User: The target is an NPCBM/NEW2 domain-containing protein: MGSVDLRGRTYPQSVSLRVDRDTLPANDVEYSLGGSWKRFVATIGVSDDSPTGGSLTFELNGDNRILYMQQLSKGDPRELRFAVAGMQTLKLKVKFTRGEYYDNYSHGVWGDARLEK

The starting binder is a nanobody, numbered sequentially along its chain: QVQLVESGGGVVQPGRSLRLSCAASGSTSNINDMGWYRQAPGKQRELVASIYVGNGITNYADSVKGRFTISRDNSKNTMYLQMNSLKPEDTAVYYCYALLELPLSPRSVESYLYWGQGTQVTVSS

Predicted structure:
């Protein structure tokens, strides 16, 4: 986890997922919740230092179902506050948006990503 | 606020069927999806099936695919789980849930999760 800027704001404890059009067009990380957490909170967006380009698709999956999905371009971050009570797994996923052309890589960021009880 | 009331649980022999119902009341217009989790003694709660309110897309755990069918009656705010070919492994307390998504601003989304009290399903010879 590290510091990343989204729309000019710094998010010091972020999960940054790099995607590469040719070699890694989607990336994810999965967490075991064990049913112990009530909320997931993050500010999601394309990092300010990513090359200029199109959009990334962000997915939040709980127990293998989509809780939230959104296409975001640089400069358009979104705050998420999602209930996850009773869920066993949480997956943070980023991919290139289907049908768009981009530079070779980009970073989809889950800014200050955290679980709350 | 959303209240969920399950019904339809019971004791049945293996191979038989049950139909669970979940009636939603209260502030139901923002429900994004509904579904069922189950919890067997000594096990963690697991997703069984879900259905999206807007488009009707369904999702099933591998262990119930082909045997269970989730459906929703939009006019009654009621969700159903048809459970066919029941096995002893299906024995659990079944909880319905509803997930609400609220766009608080153009750049902020919040969700809320509501649970029913549960209904027992027991499959035994």
């Amino acid at each position: 986890m590290g510091s990343v800027d989204l729309r000019g704001r710094t998010y010091p404890q972020s999960v940054s997922l790099r995607v590469d059009r040719d070699t890694l067009p989607a990336n994810d990380v999965e967490y075991s919740l064990g049913g112990s957490w009530k909320r997931f909170v993050a500010t999601i967006g394309v990092s300010d230092d990513s090359p200029t380009g199109g959009s990334l698709t962000f997915e939040l999956n709980g127990d293998n179902r989509i809780l939230y999905m959104q296409q975001l371009s640089k400069g358009d971050p979104r705050e998420l506050r999602f209930a996850v009570a009773g869920m066993q797994t949480l997956k943070l996923k980023v991919k290139f948006t289907r049908g768009e052309y981009y530079d070779n890589y980009s970073h989809g960021v889950w800014g200050d990503a955290r679980l709350e009880k | 606020q959303v209240q969920l009331v399950e019904s339809g649980g019971g004791v049945v022999q293996p191979g038989r069927s049950l139909r669970l119902s979940c009636a939603a009341s209260g502030s139901t217009s923002n429900i994004n999806d509904m579904g069922w989790y189950r919890q067997a003694p000594g096990k963690q709660r697991e997703l069984v099936a879900s259905i999206y309110v807007g488009n009707g897309i369904t999702n099933y755990a591998d262990s119930v695919k082909g045997r269970f069918t989730i459906s929703r009656d939009n006019s009654k705010n009621t969700m159903y789980l048809q459970m066919n070919s029941l096995k002893p492994e299906d024995t659990a307390v079944y909880y319905c849930y509803a997930l609400l998504e609220l766009p608080l601003s153009p750049r902020s989304v919040e969700s809320y999760l509501y649970w029913g009290q549960g209904t027992q399903v027991t499959v035994s010879s």

All structures and binding effects here are computed, not measured.

Y97→E/L104→R in the binder: keep or toss?

Advisor: Keep; predicted binding improves, and this mutant becomes the reference, the best design so far. Both replacements sit in CDR3. Y97 hydrogen-bonds to and rests against target R65, whereas the acidic E97 forms a salt bridge with it. L104 has no lasting contact, but R104 pairs with target E79 and lies against target R81, despite their like charges. Either replacement could account for the gain.

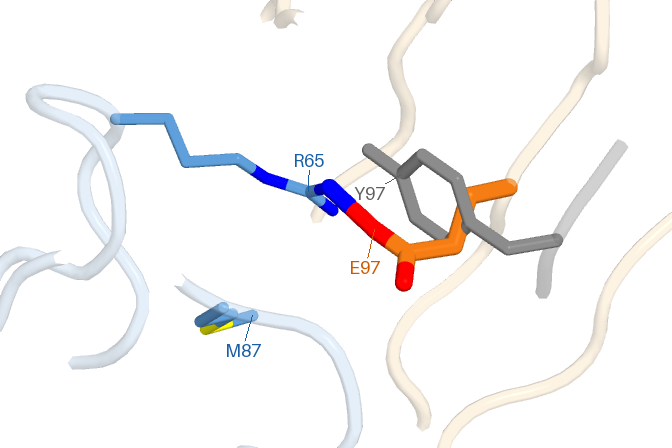
Y97→E is shown near target R65 and M87, with the old side chain gray, the new one orange and target residues blue. Dashes in these pictures mark polar contacts in a single prediction; a bond that most other predictions lack is treated as absent in the text.

User: Compare R107→L with the reference: which binds more tightly?

Advisor: The reference does, by prediction. Both residues at this CDR3 position share a backbone hydrogen bond with target E79. Leucine removes a positive charge from beside target R7, which might seem helpful, so the contacts don't explain the loss.

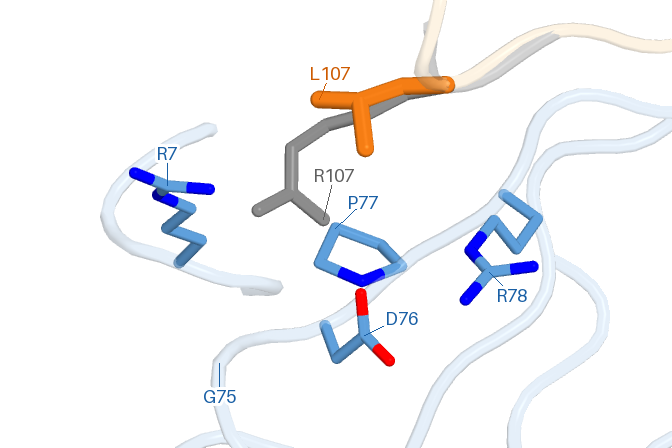
R107→L is shown with target R7, D76, P77 and R78.

User: Does R104→P make this a weaker binder?

Advisor: Yes, it is predicted to be weaker. Proline has neither arginine's charge nor its reach, and gives up the salt bridge to target E79 and the contact with target R81. Binder S108 also stops packing against target E79, so the effect may spread along the loop.

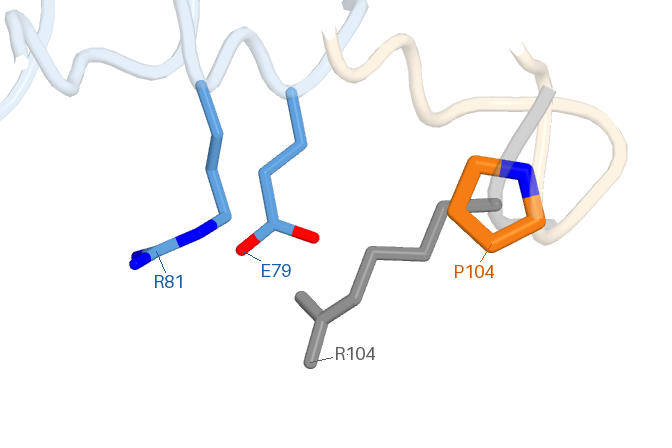
R104→P is shown beside target E79 and R81.

User: Is the Y52→L/I57→L/R104→S version a better binder than the reference?

Advisor: No, it is predicted to be far poorer. In CDR2, Y52 touches target I66 and M69 and hydrogen-bonds to the latter's backbone; leucine, shorter and without a hydroxyl, keeps only the I66 contact. L57 just grazes target I66, where I57 sits snugly, and S104 loses target E79 and R81. The losses in the two loops probably add up.

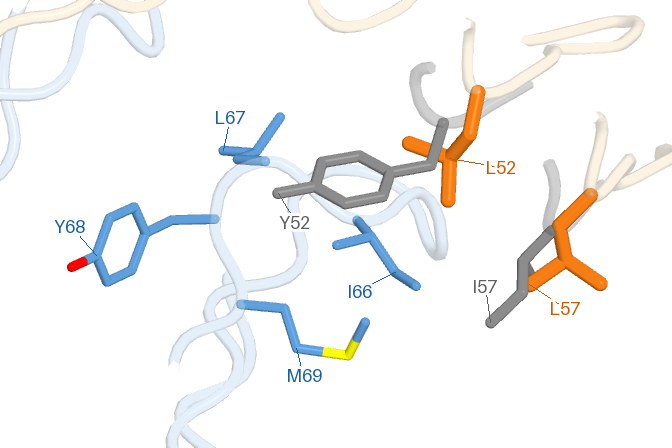
Y52→L/I57→L is shown with target I66, L67, Y68 and M69.

User: I57→W/S108→L: keep or toss?

Advisor: Toss; modelled binding worsens. Despite its size, W57 hardly meets target I66, isoleucine's packing partner. In CDR3, L108 lies against target E79 and R81 but cannot make serine's side-chain hydrogen bond to E79. Binder R104 also loses its salt bridge, and binder Y52 lets go of target M69.

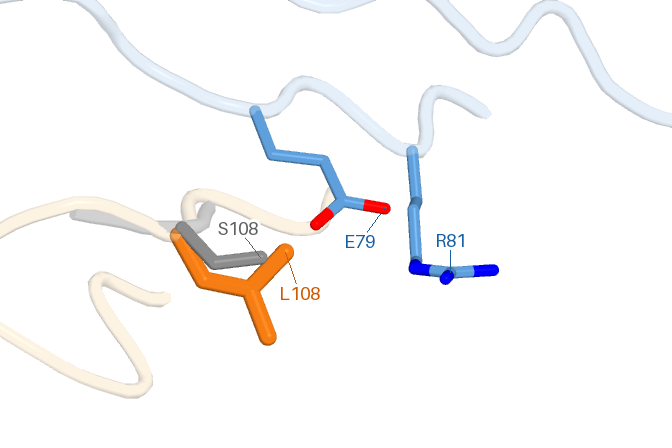
S108→L is shown beside target E79 and R81.

User: Which binds more tightly, the R104→A mutant or the reference?

Advisor: The reference is expected to. Alanine's methyl group replaces neither of arginine's contacts with target E79 and R81, and binder S108 loses its hold on E79 too. With both alanine and proline faring worse, the likely cause is the missing arginine rather than just proline's rigidity.

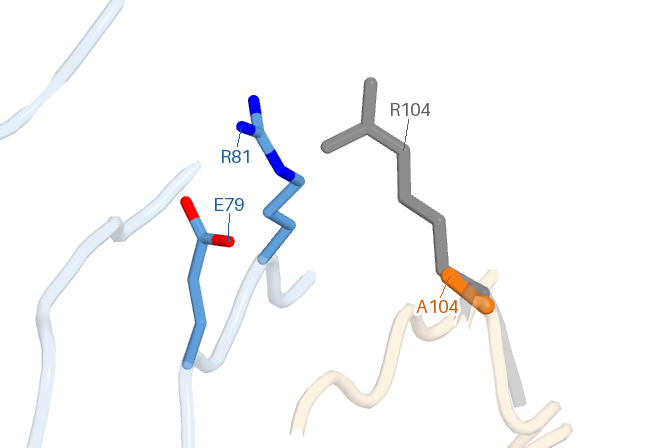
R104→A is shown with target E79 and R81.

User: Does E97→S weaken binding?

Advisor: No, the two are about equivalent in the predictions, and E97 stays. Serine trades the salt bridge to target R65 for a hydrogen bond. Binder D33 gains packing against that arginine, while binder Y37 loses its hydrogen bond to it. A charge at 97 seems dispensable here, perhaps because D33 already supplies one.

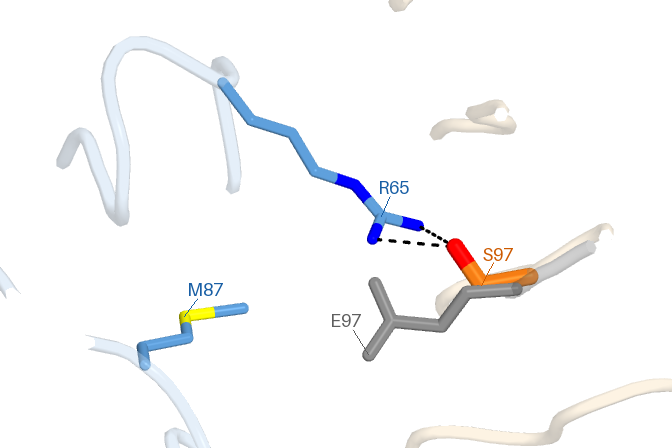
E97→S is shown near target R65 and M87.

User: Is the D33→I version a better binder than the reference?

Advisor: Yes, it is predicted to be better, and it becomes the reference. This CDR1 position exchanges a salt bridge with target R65 for hydrophobic contact with target L67. Framework residues Q44 and R45 engage target Q88, and Y37 settles against target D63, although CDR2 loses contacts with target I66 and M69. The exchange may be affordable because binder E97 still pairs with target R65.

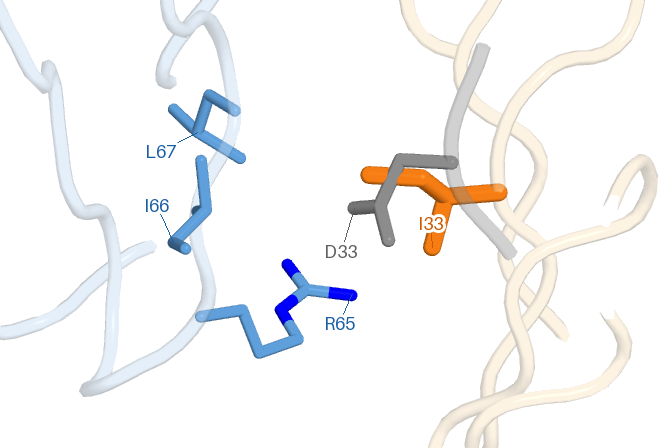
D33→I is shown with target R65, I66 and L67.

User: L99→Q: keep or toss?

Advisor: Either; computed binding is essentially unaffected, so the reference retains L99. In CDR3, leucine rests against target M87, whereas glutamine's amide hydrogen-bonds to the backbone of target L67. Binder E101 also gains contact with target Y68. The gains appear to roughly balance the lost hydrophobic contact.

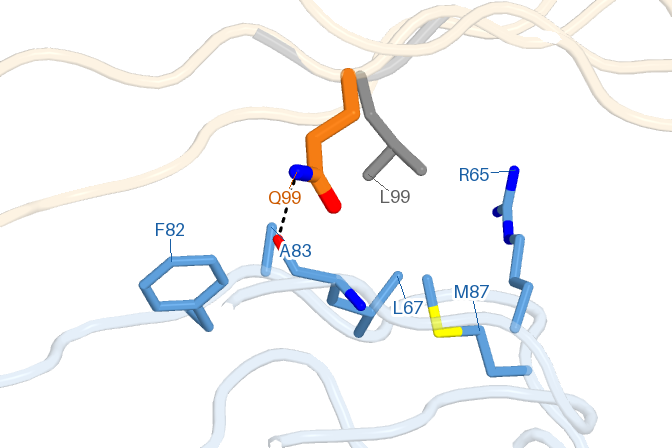
L99→Q is shown among target R65, L67, F82, A83 and M87.

User: Compare I33→D/R104→I/L113→E with the reference: which binds more tightly?

Advisor: The reference, according to the predictions. D33 regains the salt bridge to target R65 but abandons target L67, undoing a favorable replacement. In CDR3, L113 nestles against target A83, while the charged E113 only brushes the nonpolar target A83 and A85. R104 has no stable contact in this reference, nor does I104, so the other two replacements are likelier causes.

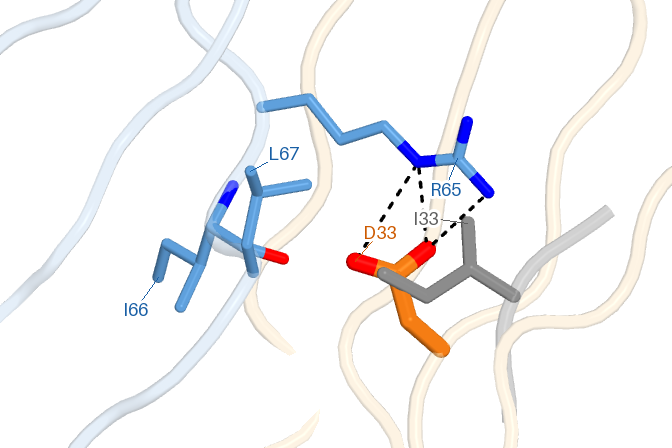
I33→D is shown with target R65, I66 and L67.

User: Does I33→T/L99→Q/E101→L make the binder weaker?

Advisor: Not weaker; it is predicted to be stronger, and it becomes the reference. T33 gives up isoleucine's contact with target L67 but hydrogen-bonds to target R65 through both backbone and side chain. Q99 leaves target M87 for the backbone of target L67, which binder N32 now bonds to as well. In CDR3, E101 only skims target Y68 and F82, whereas L101 packs against both rings, a natural setting for leucine. L99→Q is neutral alone, which points to the other replacements or to the combination.

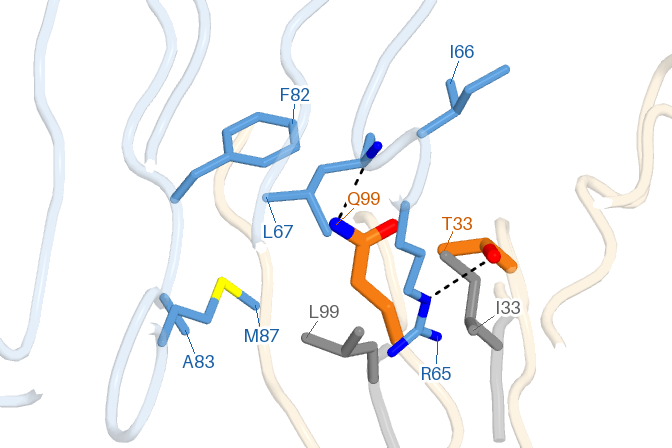
I33→T/L99→Q is shown among target R65, I66, L67, F82 and M87.

User: Is I57→H/E97→D/S111→I a better binder than the reference?

Advisor: No, it is modelled as much poorer. H57 keeps isoleucine's contact with target I66 but loses target M69. D97 retains the salt bridge to target R65, and I111 in CDR3 still contacts target R81, F82 and A83, as serine does. However, hydrogen bonds disappear from binder Y37 and the T33 backbone to target R65, and from binder Q99 to target L67. The shorter aspartate may pull that network out of line, though no replacement is tested alone.

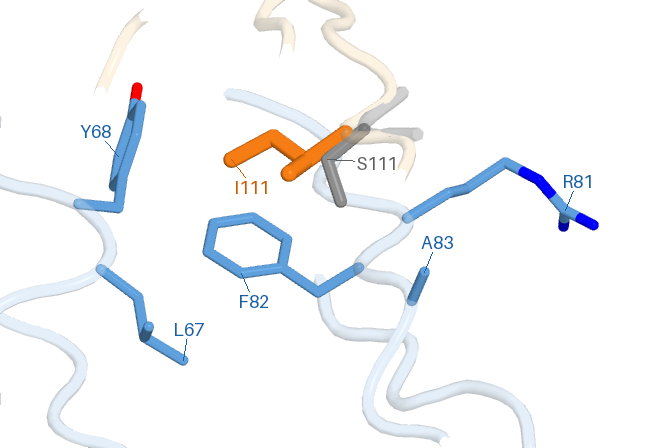
S111→I is shown among target L67, Y68, R81, F82 and A83.

User: G35→L/Y52→M: keep or toss?

Advisor: Toss; predicted binding worsens. G35 in CDR1 scarcely meets target R65; L35 presses against it, and binder T33 loses both hydrogen bonds to that arginine, suggesting crowding. M52 also keeps none of tyrosine's contacts with target I66, Y68 and M69, so either replacement could be responsible.

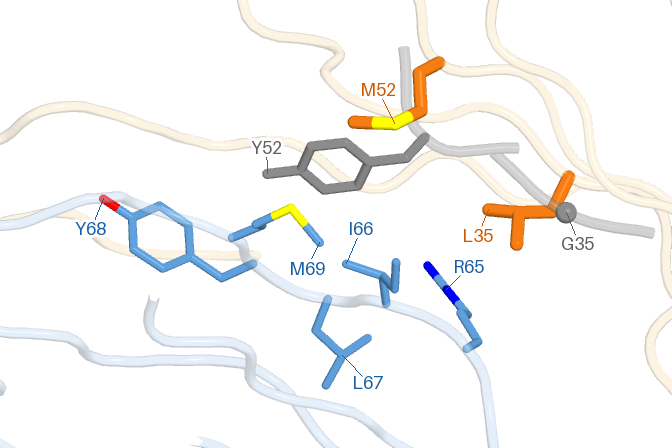
G35→L/Y52→M is shown along target R65 through M69.

User: Which binds more tightly, T33→D/E97→Y or the reference?

Advisor: The reference is predicted to. Both replacements restore starting residues around target R65. D33 offers it a salt bridge in place of threonine's hydrogen bonds, and Y97 offers a hydrogen bond and packing in place of glutamate's salt bridge. Binder N32, S50 and Y52 lose contacts with target L67, R65 and Y68, respectively. An acid partners the arginine either way, so the surrounding geometry probably matters.

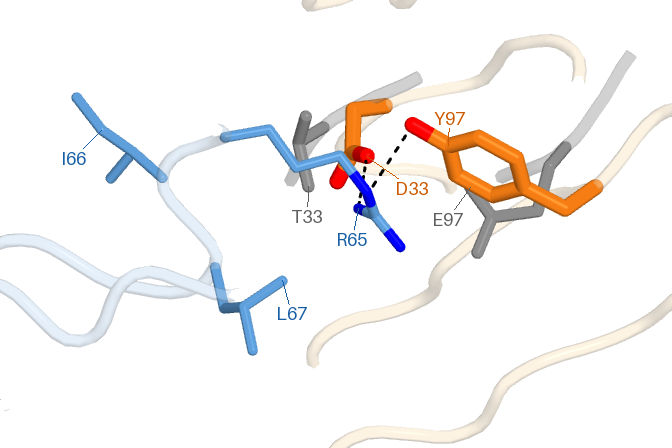
T33→D/E97→Y is shown with target R65, I66 and L67.

User: Does Y52→F/N59→E/E110→R give a weaker binder?

Advisor: Yes, computed binding is weaker. F52 still touches target I66 and M69 but loses target Y68 and, lacking the hydroxyl, the bond to the M69 backbone. Also in CDR2, E59 drops asparagine's hydrogen bond to the backbone of target N64. In CDR3, R110 lies against target R81 as glutamate does, but brings a like charge. Each could contribute.

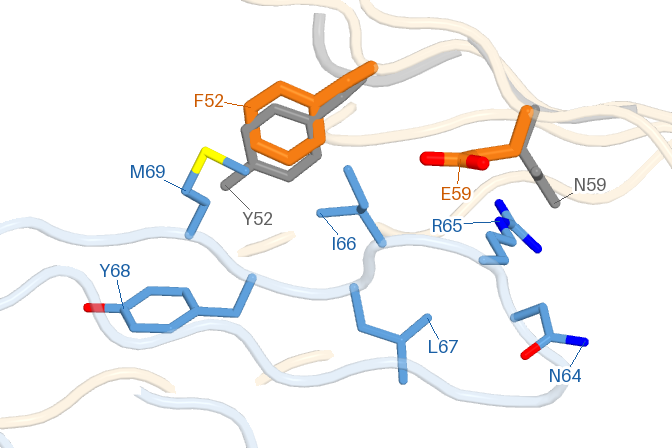
Y52→F/N59→E is shown along target N64 through M69.

User: Is the G35→Y/R104→K version a better binder than the reference?

Advisor: No, it is expected to be far poorer. Y35 sets a large ring against target R65, where glycine leaves room. Binder T33 again loses its hydrogen bonds to that arginine, and binder Y52 leaves target Y68. K104 keeps the positive charge but not arginine's contact with target R81. Bulk at 35 is a plausible cause, though it never appears alone.

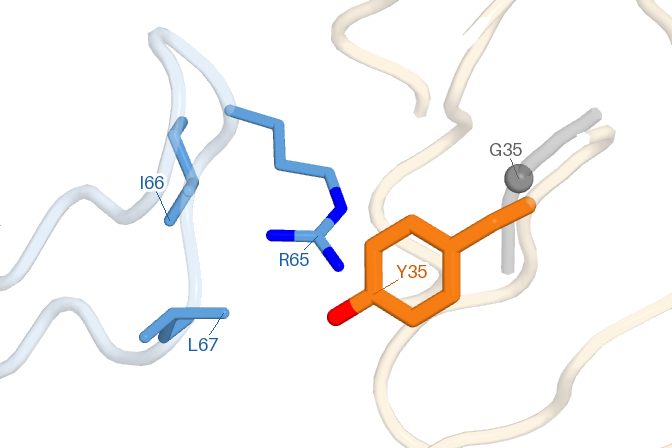
G35→Y is shown with target R65, I66 and L67.

User: Which design comes out best, and what does this target want from a binder?

Advisor: The best carries D33→T/Y97→E/L99→Q/E101→L/L104→R and is predicted to bind far better than the start, with a confidently modelled interface.

Its sequence is: QVQLVESGGGVVQPGRSLRLSCAASGSTSNINTMGWYRQAPGKQRELVASIYVGNGITNYADSVKGRFTISRDNSKNTMYLQMNSLKPEDTAVYYCEAQLLLPRSPRSVESYLYWGQGTQVTVSS

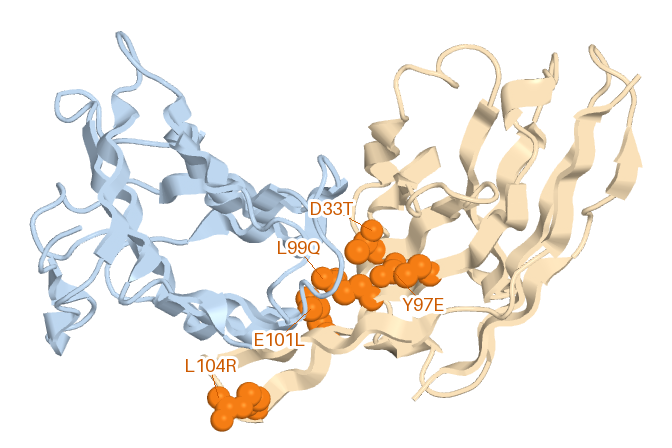
The whole complex is shown with the target pale blue, the binder pale orange and the side chains that differ from the start as orange spheres.

The predictions favor polar partners around target R65: binder T33, Y37 and E97, although serine at 97 does about as well in an earlier design. They favor hydrophobic cover for target I66, Y68, M69 and F82, supplied by binder Y52, I57, L101 and V109. Binder N32, Y52, N59 and Q99 add hydrogen bonds to the target backbone. In CDR3, positions 107, 109 and 111 pair backbone to backbone with the target strand carrying E79 and R81, supported by a small polar S108, and arginine is preferred at 104 and 107.

The predictions argue against shortening those arginines. With less certainty, because the replacements come in groups, they also disfavor bulk at binder position 35, replacing Y52 or I57, an acid at 59 or 113, and a positive charge at 110.